The target is a protein from Pseudomonadota that contains a CMP/dCMP-type deaminase domain. The site of interest combines exposed loops with a helical patch of valine and tyrosine side chains, bordered by arginines.

Target sequence: MTSRHDQYGMDEARVSQRYSKDPSTQVGCAIIGPGGEVRAKGRNGFPRGCRDDVEIYVDRPRKHLRVTHAEANAVAAAARVGTPLAGSTAYVTAPCCSQCAALLIQAGIVRVVWPAGAELRADWAASAAEARTLFIEAGVQFEELDYAF

The starting design, a 94-residue minibinder: GSEEIKKYLDEALEIAKELLKEIDEDPEDRRPVYVLEYYVLALKSGNKEPIKEMFEDIGAAKVEKELDELIKNYPDSENAKKAKEVFEKLVGLL

The predicted pose of the binder on its target:
Amino acid sequence: MTSRHDQYGMDEARVSQRYSKDPSTQVGCAIIGPGGEVRAKGRNGFPRGCRDDVEIYVDRPRKHLRVTHAEANAVAAAARVGTPLAGSTAYVTAPCCSQCAALLIQAGIVRVVWPAGAELRADWAASAAEARTLFIEAGVQFEELDYAF
Amino acid sequence: GSEEIKKYLDEALEIAKELLKEIDEDPEDRRPVYVLEYYVLALKSGNKEPIKEMFEDIGAAKVEKELDELIKNYPDSENAKKAKEVFEKLVGLL
């Protein structure tokens, strides 16, 4: 994809990001097919129908047990309606964690793009580093995009 | 902590509830209120340090920035102005 197409894909991910209710960390994901069509979108949060007030986000251990990442929500949205994802590019507004990288690989995603310059705390940085290793092993391309939010 | 700190913590949460009645349900418009609630609830639970998050710490400075943005976007809201006043008093006691 050209840089212009990547800017568009990240714009779609950013739109999803804005719907996150997390007070501190908002992440969006858009999965774009080879023809440029949006196939799925997601944002981080708690599952639909579940309690999602700020009190739960403050209880950090509970938040981590309940939260679903933007990438996982995008894949789940596609699964819910039967939309194929194989061959697609995933745009995420933050670097993938290792578990989401595994999920994207298993969904047939062939390329992942996130904004350049993210400074991550150590625990997240380690997960993001393992995500990159998984992408390399699986033959999934990944790129950092010079993107202005 | 002091009875005065507890009073302002409770007052900040009450104002946040009133603000959510005034502000559209779009999470982006409500972000400043969510950030205020997040920080105040963490203080109530005993966490006196800035909240370590993925990209940035959520401390008093972040909350103040969000409340300034709220006032800018809702200049007629007396509750937005009061939230900032109460928060400043709270921070001054910490």

Nothing here has been measured in a lab: the structures and all effects on binding are computed predictions.

At the start, the binder's second helix sets Arg31 against the target loop around Pro23, while its Tyr34, Glu37, Tyr38 and Leu41 gather around target Val54. From the third helix, binder Glu53 and Asp57 form salt bridges with basic target residues. Each step modifies the working design, meaning the best one so far, and its substitutions carry forward only if they improve on it.

Step 1: what happens with Pro27Val, Glu37Asn and Tyr38Phe in the binder's second helix?

Prediction: the modelled interaction gets weaker. Originally, Pro27 rests against target Tyr19 and Lys21, Glu37 meets target Val54, and Tyr38 spans the target's loop and helical patch. The variant cannot be placed reliably, so its contacts are unknown and no single substitution can be blamed.

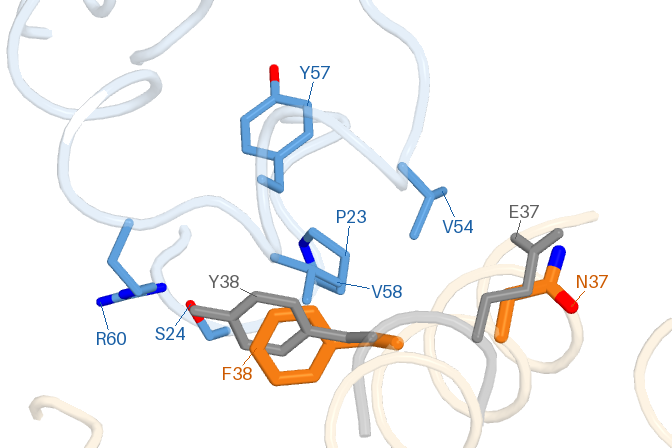
Tyr38Phe and Glu37Asn near target Pro23, Val54, Tyr57 and Val58, with old side chains in gray, new ones in orange and target residues in blue. Only one of the repeated predictions is pictured each time, with dashes for its possible hydrogen bonds; the text goes by what most predictions agree on, which may be fewer bonds.

Step 2: how does Met54Leu fare in the third helix?

Prediction: little changes, and the working design stays. The methionine touches target Thr25, Leu120 and Trp124, whereas leucine lies against target Val58 and Arg60. Some other contacts disappear, including binder Glu53's salt bridge to target Lys63. So much rearrangement for so little effect suggests that these particular contacts are dispensable.

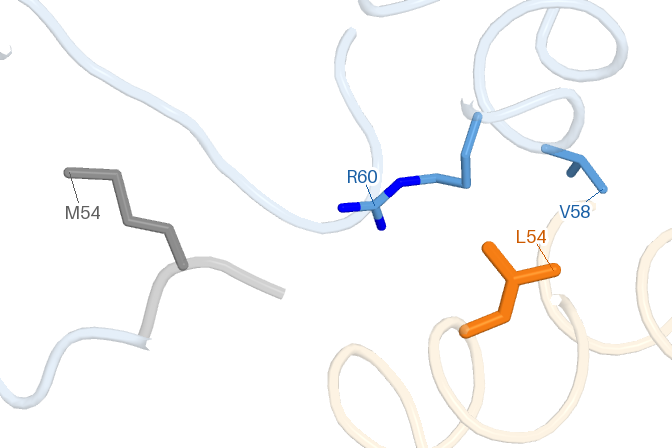
Met54Leu beside target Val58 and Arg60, with the old binder laid onto the new pose.

Step 3: what about Ile58Val in the third helix with Ala60Thr in the fourth?

Prediction: the pair is expected to be harmless, with no gain to keep. The shorter valine still reaches target Ser24, and binder position 60 has no lasting contact either way. Binder Tyr34 picks up target Lys21 without evident benefit.

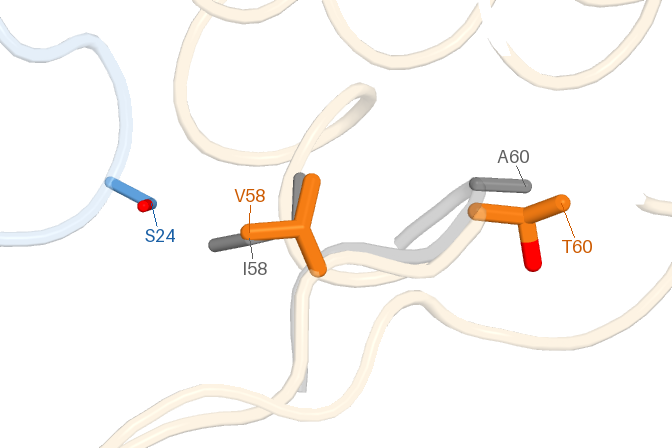
Ile58Val and Ala60Thr, shown with target Ser24.

Step 4: what do Val35Tyr, Ala42Tyr and Glu53His do together?

Prediction: they are computed to be harmful. Binder Val35 and Ala42 only graze target Pro23 and Val58, respectively, while Glu53 hydrogen-bonds to target Ser24 and forms salt bridges with target Arg60 and Lys63. No dependable pose emerges afterward. Crowding by the tyrosines and loss of the negative charge are both plausible causes.

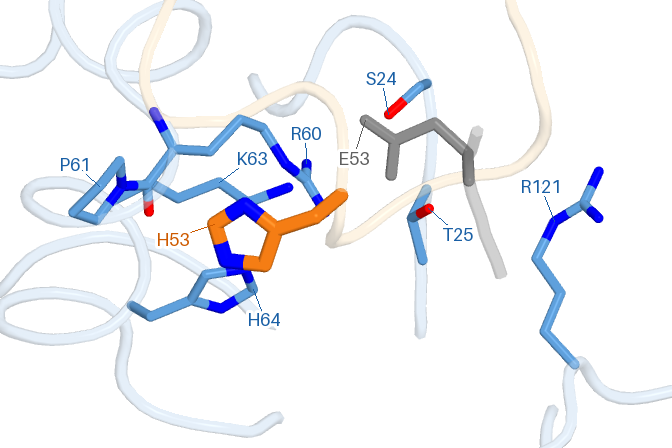
Glu53His on the earlier design's pose, among target Ser24, Arg60, Lys63 and Arg121.

Step 5: how does the binder respond to Arg31Tyr and Glu53Asn?

Prediction: modelled binding weakens. Arg31 hydrogen-bonds to the backbone of target Ser20 and Asp22, so changing it along with Glu53 disturbs polar contacts on both interface helices. The variant's placement is uncertain, but this version of the binder may depend on one or both of those anchors.

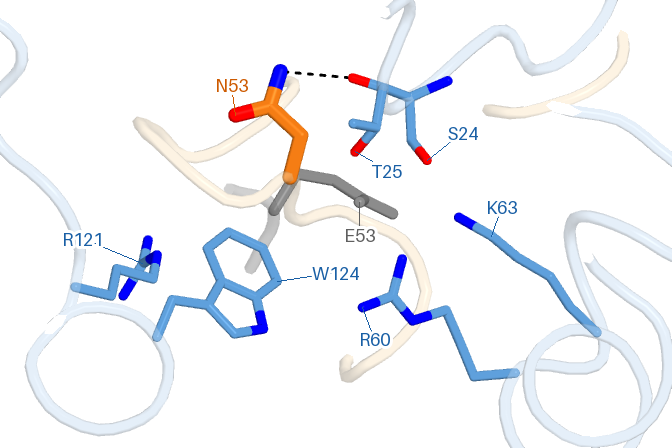
Glu53Asn near target Ser24, Arg60, Lys63 and Arg121.

Step 6: what follows from Pro50Ala in the third helix?

Prediction: the modelled interaction gets much stronger, and Ala50 joins the working design. Proline has no steady target contact, and alanine merely brushes target Val58, so direct contact hardly explains the gain. Elsewhere, binder Tyr34, Glu53 and Asp57 gain packing against target Lys21, Arg60 and Ser24, respectively, while binder Tyr34 and Tyr38 shed other contacts. Proline restricts the backbone and lacks the amide hydrogen used in helical hydrogen bonds, so alanine may let this helix settle more favorably.

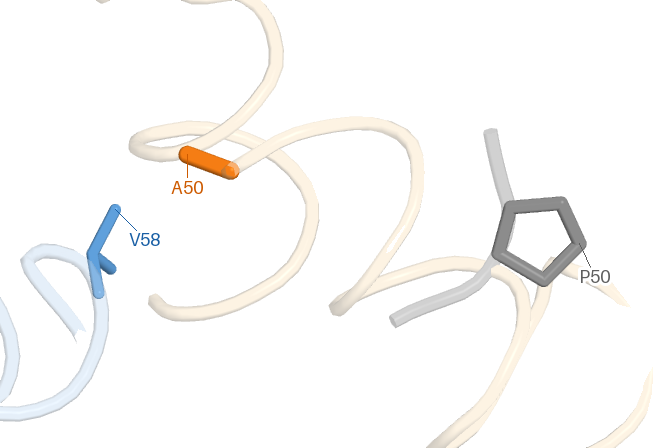
Pro50Ala near target Val58, with the old binder laid onto the new pose.

Step 7: where do Pro27Tyr and Tyr34Phe lead?

Prediction: to a much weaker modelled interaction. Binder Tyr27 keeps target Tyr19 and adds Lys21, while binder Phe34 retains target Val54 but loses Lys21. The Tyr34 hydroxyl may matter, or proline may suit the beginning of the second helix, a place where it is often comfortable. This step cannot separate the two.

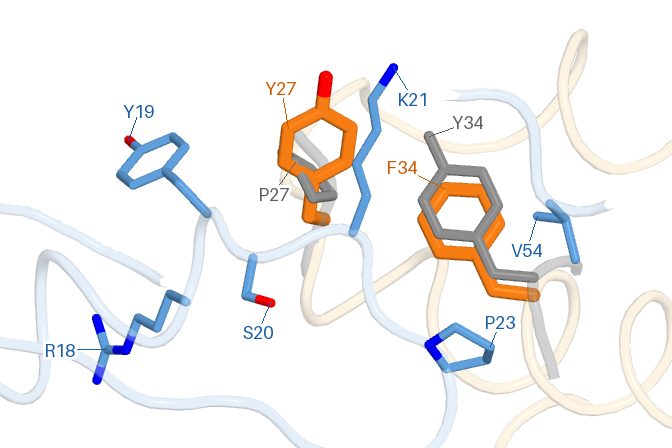
Pro27Tyr and Tyr34Phe with target Tyr19, Lys21 and Val54.

Step 8: what is the effect of Arg31Phe with Tyr38Ala?

Prediction: the pair is predicted to be very harmful. Phe31 lies against target Pro23 and Gln26 but cannot reproduce arginine's hydrogen bonds to the loop backbone. Ala38 keeps only target Pro23, giving up tyrosine's packing with target Ser24 and Val58 and its hydrogen bond to target Arg60. Either loss could matter, and new contacts from binder Val35 and Ile58 to target Pro23 apparently fail to compensate.

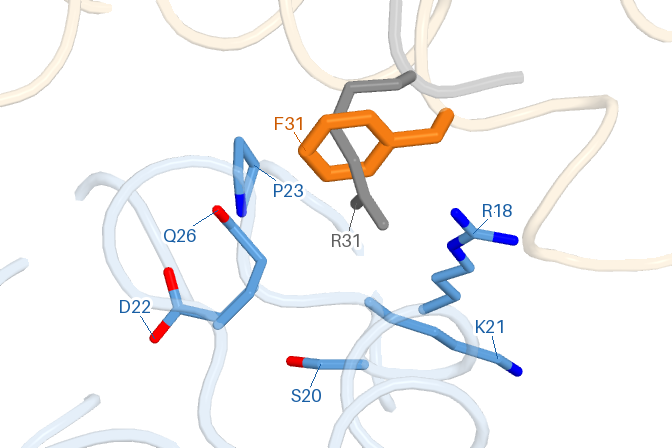
Arg31Phe beside target Ser20, Asp22, Pro23 and Gln26.

Step 9: what do Arg31Tyr and Glu53Asn do in the current working design?

Prediction: the modelled interaction gets stronger, and both are carried forward. Tyr31 hydrogen-bonds to the backbone of target Asp22 and Pro23 and packs against Pro23 and Gln26. A ring tipped with a hydroxyl seems well suited to a loop offering both a proline surface and exposed backbone. Asn53 rests on target Arg60, as Glu53 does just before the change. Binder Val35 gains target Pro23, and binder Tyr38 gains target Tyr57 while losing its hydrogen bond to target Arg60.

The same pair is predicted to be harmful in step 5, and the backgrounds differ only by Pro50Ala. With Ala50 present, Glu53 already lacks its original salt bridges, which may make it cheaper to replace.

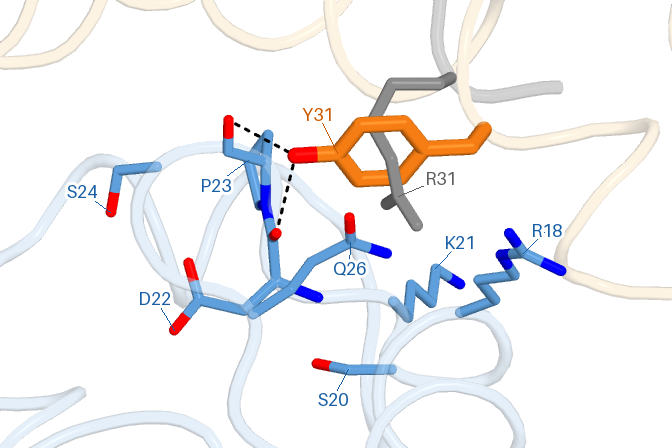
Arg31Tyr beside target Lys21, Asp22, Pro23 and Gln26.

Step 10: how do Ala42Phe and Ile58Glu fare?

Prediction: computed binding falls sharply. Binder Ala42 sits just within reach of target Val58, and binder Ile58 skims target Pro23 and Ser24. With no trustworthy pose for the variant, we can only infer that the ring lacks room or that a charge is unwelcome beside the target's proline.

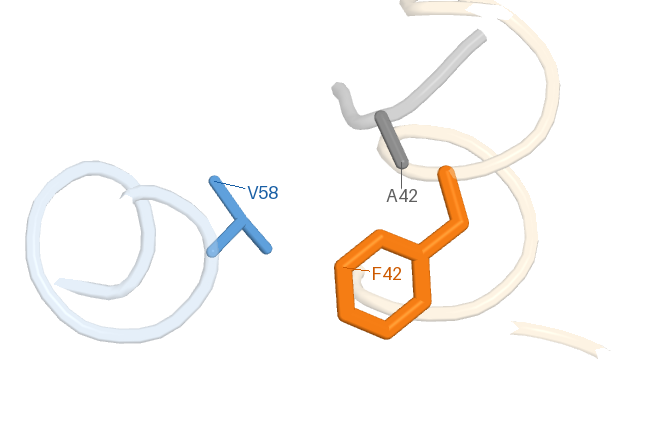
Ala42Phe with target Val58.

Step 11: what does Tyr39Phe do in the second helix?

Prediction: the modelled interaction holds steady, and Tyr39 stays. Neither ring makes lasting contact with the target, which probably explains why the hydroxyl counts for so little.

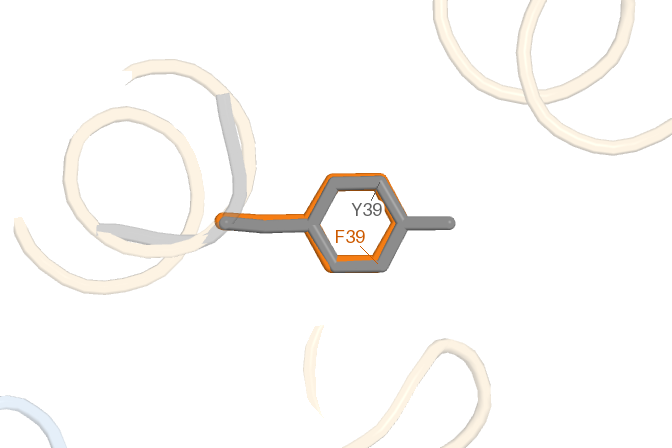
Tyr39Phe, with no target residue close enough to draw.

Step 12: what comes of Glu37Pro and Lys62Met?

Prediction: the modelled interaction becomes far weaker. Beforehand, Glu37 touches target Val54, and Lys62 reaches from the fourth helix to hydrogen-bond with the backbone of target Pro23. The variant has no reliable placement. A mid-helix proline could distort the main binding surface, and methionine's side chain cannot donate lysine's hydrogen bond, so either may be responsible.

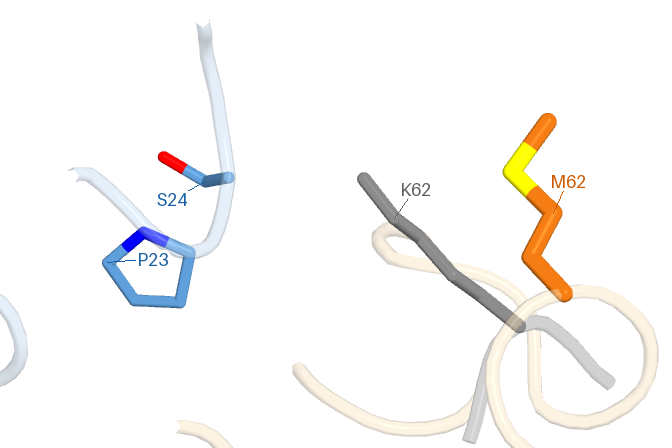
Lys62Met on the earlier design's pose, near target Pro23 and Ser24.

Step 13: what about Asp29Ala, Tyr38Phe and Ile58Val?

Prediction: the trio is predicted to be helpful and enters the working design. Phe38 keeps target Pro23, Tyr57 and Val58 and trades Ser24 for Val54, a plausible fit for a fully nonpolar ring. Binder Val58 settles onto target Pro23, which isoleucine only skims, and binder Tyr31 adds packing with target Lys21 and Asp22. Binder position 29 has no steady contact either way. Better packing may explain the gain, though no substitution is tested alone.

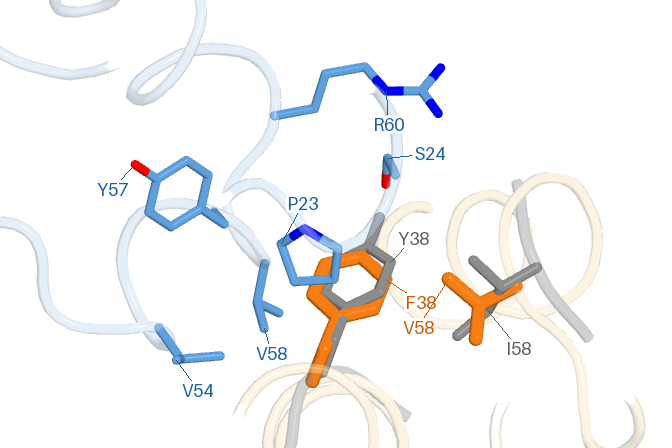
Tyr38Phe and Ile58Val with target Pro23, Val54, Tyr57 and Val58.

Step 14: how does the binder take Leu9Ile and Ala61Glu?

Prediction: expected binding is about the same, so neither is kept. These positions, in the first and fourth helices, make no sustained target contact before or after.

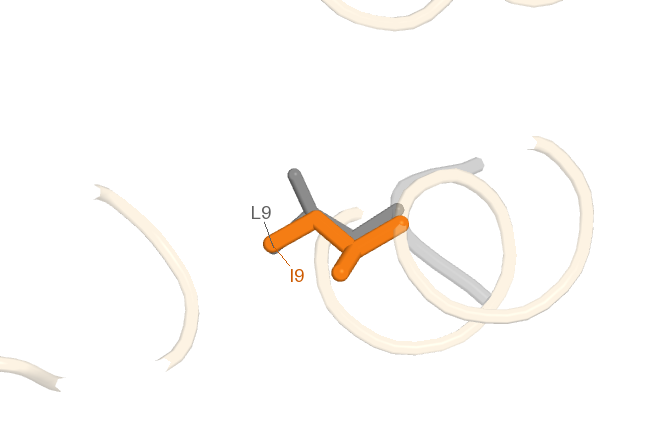
Leu9Ile, with no target residue near enough to show.

Step 15: what happens with Ile5Val, Ile23Leu and Glu37Met?

Prediction: they are computed to be harmless, and the working design stands. Binder positions 5, in the first helix, and 23, in a loop, do not engage the target. Met37 touches target Val54 as glutamate does, suggesting that this contact needs no negative charge.

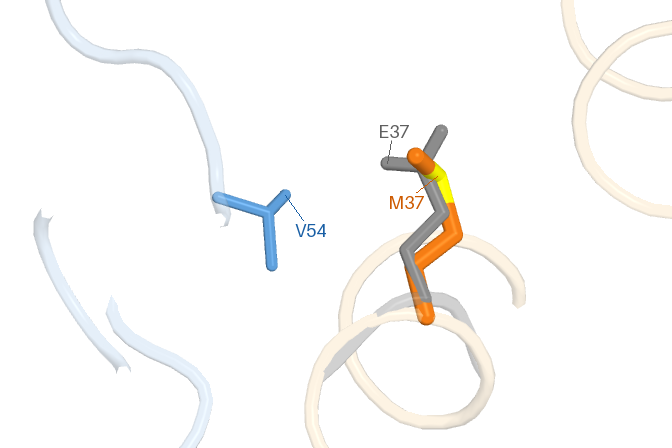
Glu37Met beside target Val54.

Step 16: what does Ile5Val do alone?

Prediction: the modelled interaction is essentially unchanged, and Ile5 remains. Trimming this side chain neither creates nor removes a steady target contact.

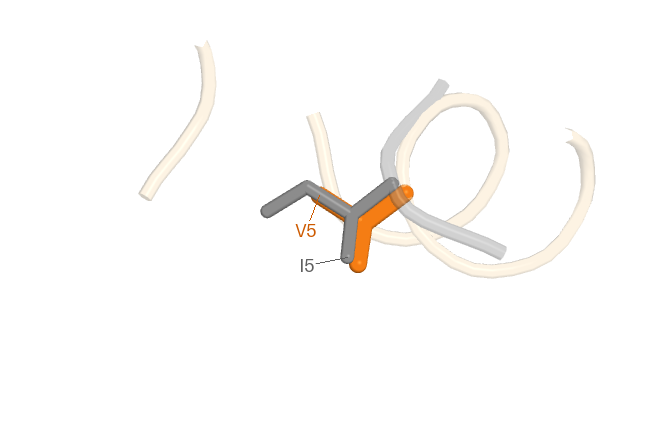
Ile5Val, with no target residue in drawing range.

Step 17: what is the effect of Gly1Met at the binder's amino terminus?

Prediction: it is expected to be neutral and is left behind. Like glycine, the larger methionine finds no lasting partner on the target.

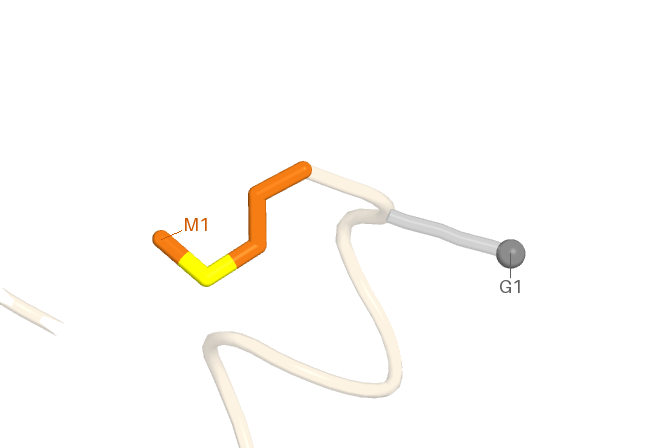
Gly1Met, with the old binder laid onto the new pose and no target residue nearby.

Step 18: where do Pro27Asp, Tyr34Arg and Leu41Gly lead?

Prediction: the modelled interaction gets much weaker. Asp27 loses target Tyr19, and binder Glu28 shifts its packing from target Arg18 to Tyr19. Arg34 hydrogen-bonds to the backbone of target Lys21 and Asp52 but leaves Val54. Gly41 gives up leucine's contacts with target Val54 and Glu55 and scarcely reaches target Val58. Lost nonpolar packing, perhaps with a helix loosened by glycine, seems to outweigh the new hydrogen bonds.

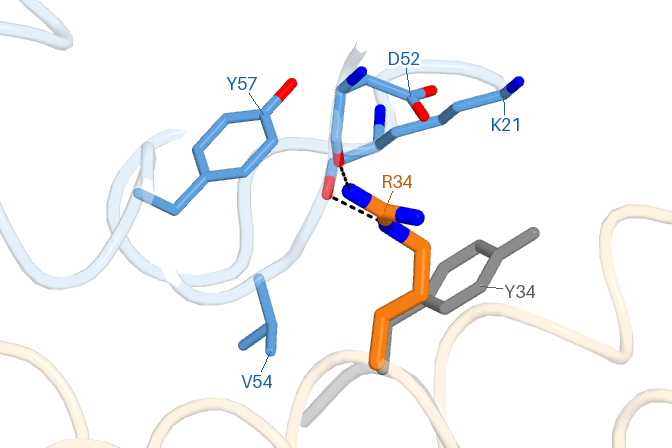
Tyr34Arg among target Lys21, Asp52, Val54 and Tyr57.

The best design overall comes from step 13. It carries Asp29Ala, Arg31Tyr, Tyr38Phe, Pro50Ala, Glu53Asn and Ile58Val, has a confidently modelled interface, and is predicted to bind far better than the starting design.

Final sequence: GSEEIKKYLDEALEIAKELLKEIDEDPEARYPVYVLEFYVLALKSGNKEAIKNMFEDVGAAKVEKELDELIKNYPDSENAKKAKEVFEKLVGLL

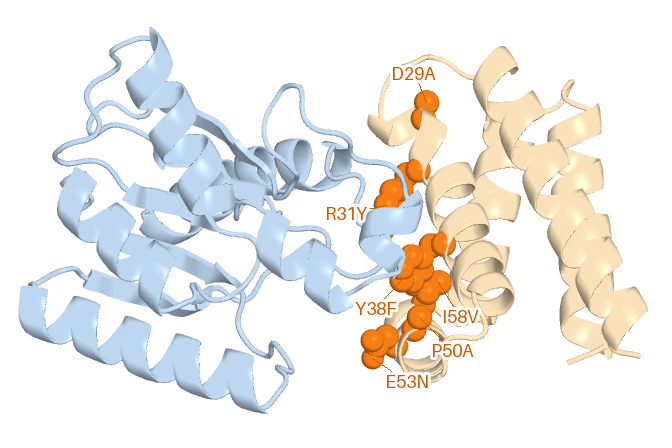
The final complex, with the target in pale blue, the binder in pale orange and side chains that differ from the start as orange spheres.

For this target, the predictions favor a helix that covers both the Pro23 loop and the nonpolar patch of Val54, Tyr57 and Val58. At binder position 31, they point to a side chain that both packs and hydrogen-bonds to the loop backbone, as tyrosine does. Binder Tyr34, Phe38 and Leu41 supply large aromatic or aliphatic surfaces around target Val54, where binder position 37 accepts glutamate or methionine. The binder's compact Val35 and Val58 lie against target Pro23, and its Pro27 rests on target Tyr19.

Polar side chains complete the modelled interface. Binder Glu28 pairs with target Arg18, and binder Asp57 with target Arg60 and Arg121. Binder Asn53 hydrogen-bonds to target Arg60, and binder Lys62 to the backbone of target Pro23. Alanine in place of proline at binder position 50 is the one isolated gain, despite hardly meeting the target.

The warnings are less certain because they come from combined substitutions. The predictions disfavor binder variants that put bulky rings at position 42, a negative charge at 58 or proline at 37, that strip down the side chain at 38 or 41, or that replace Pro27 and Tyr34. They also depend on context, so a rejected substitution can deserve another try once the binder around it has changed.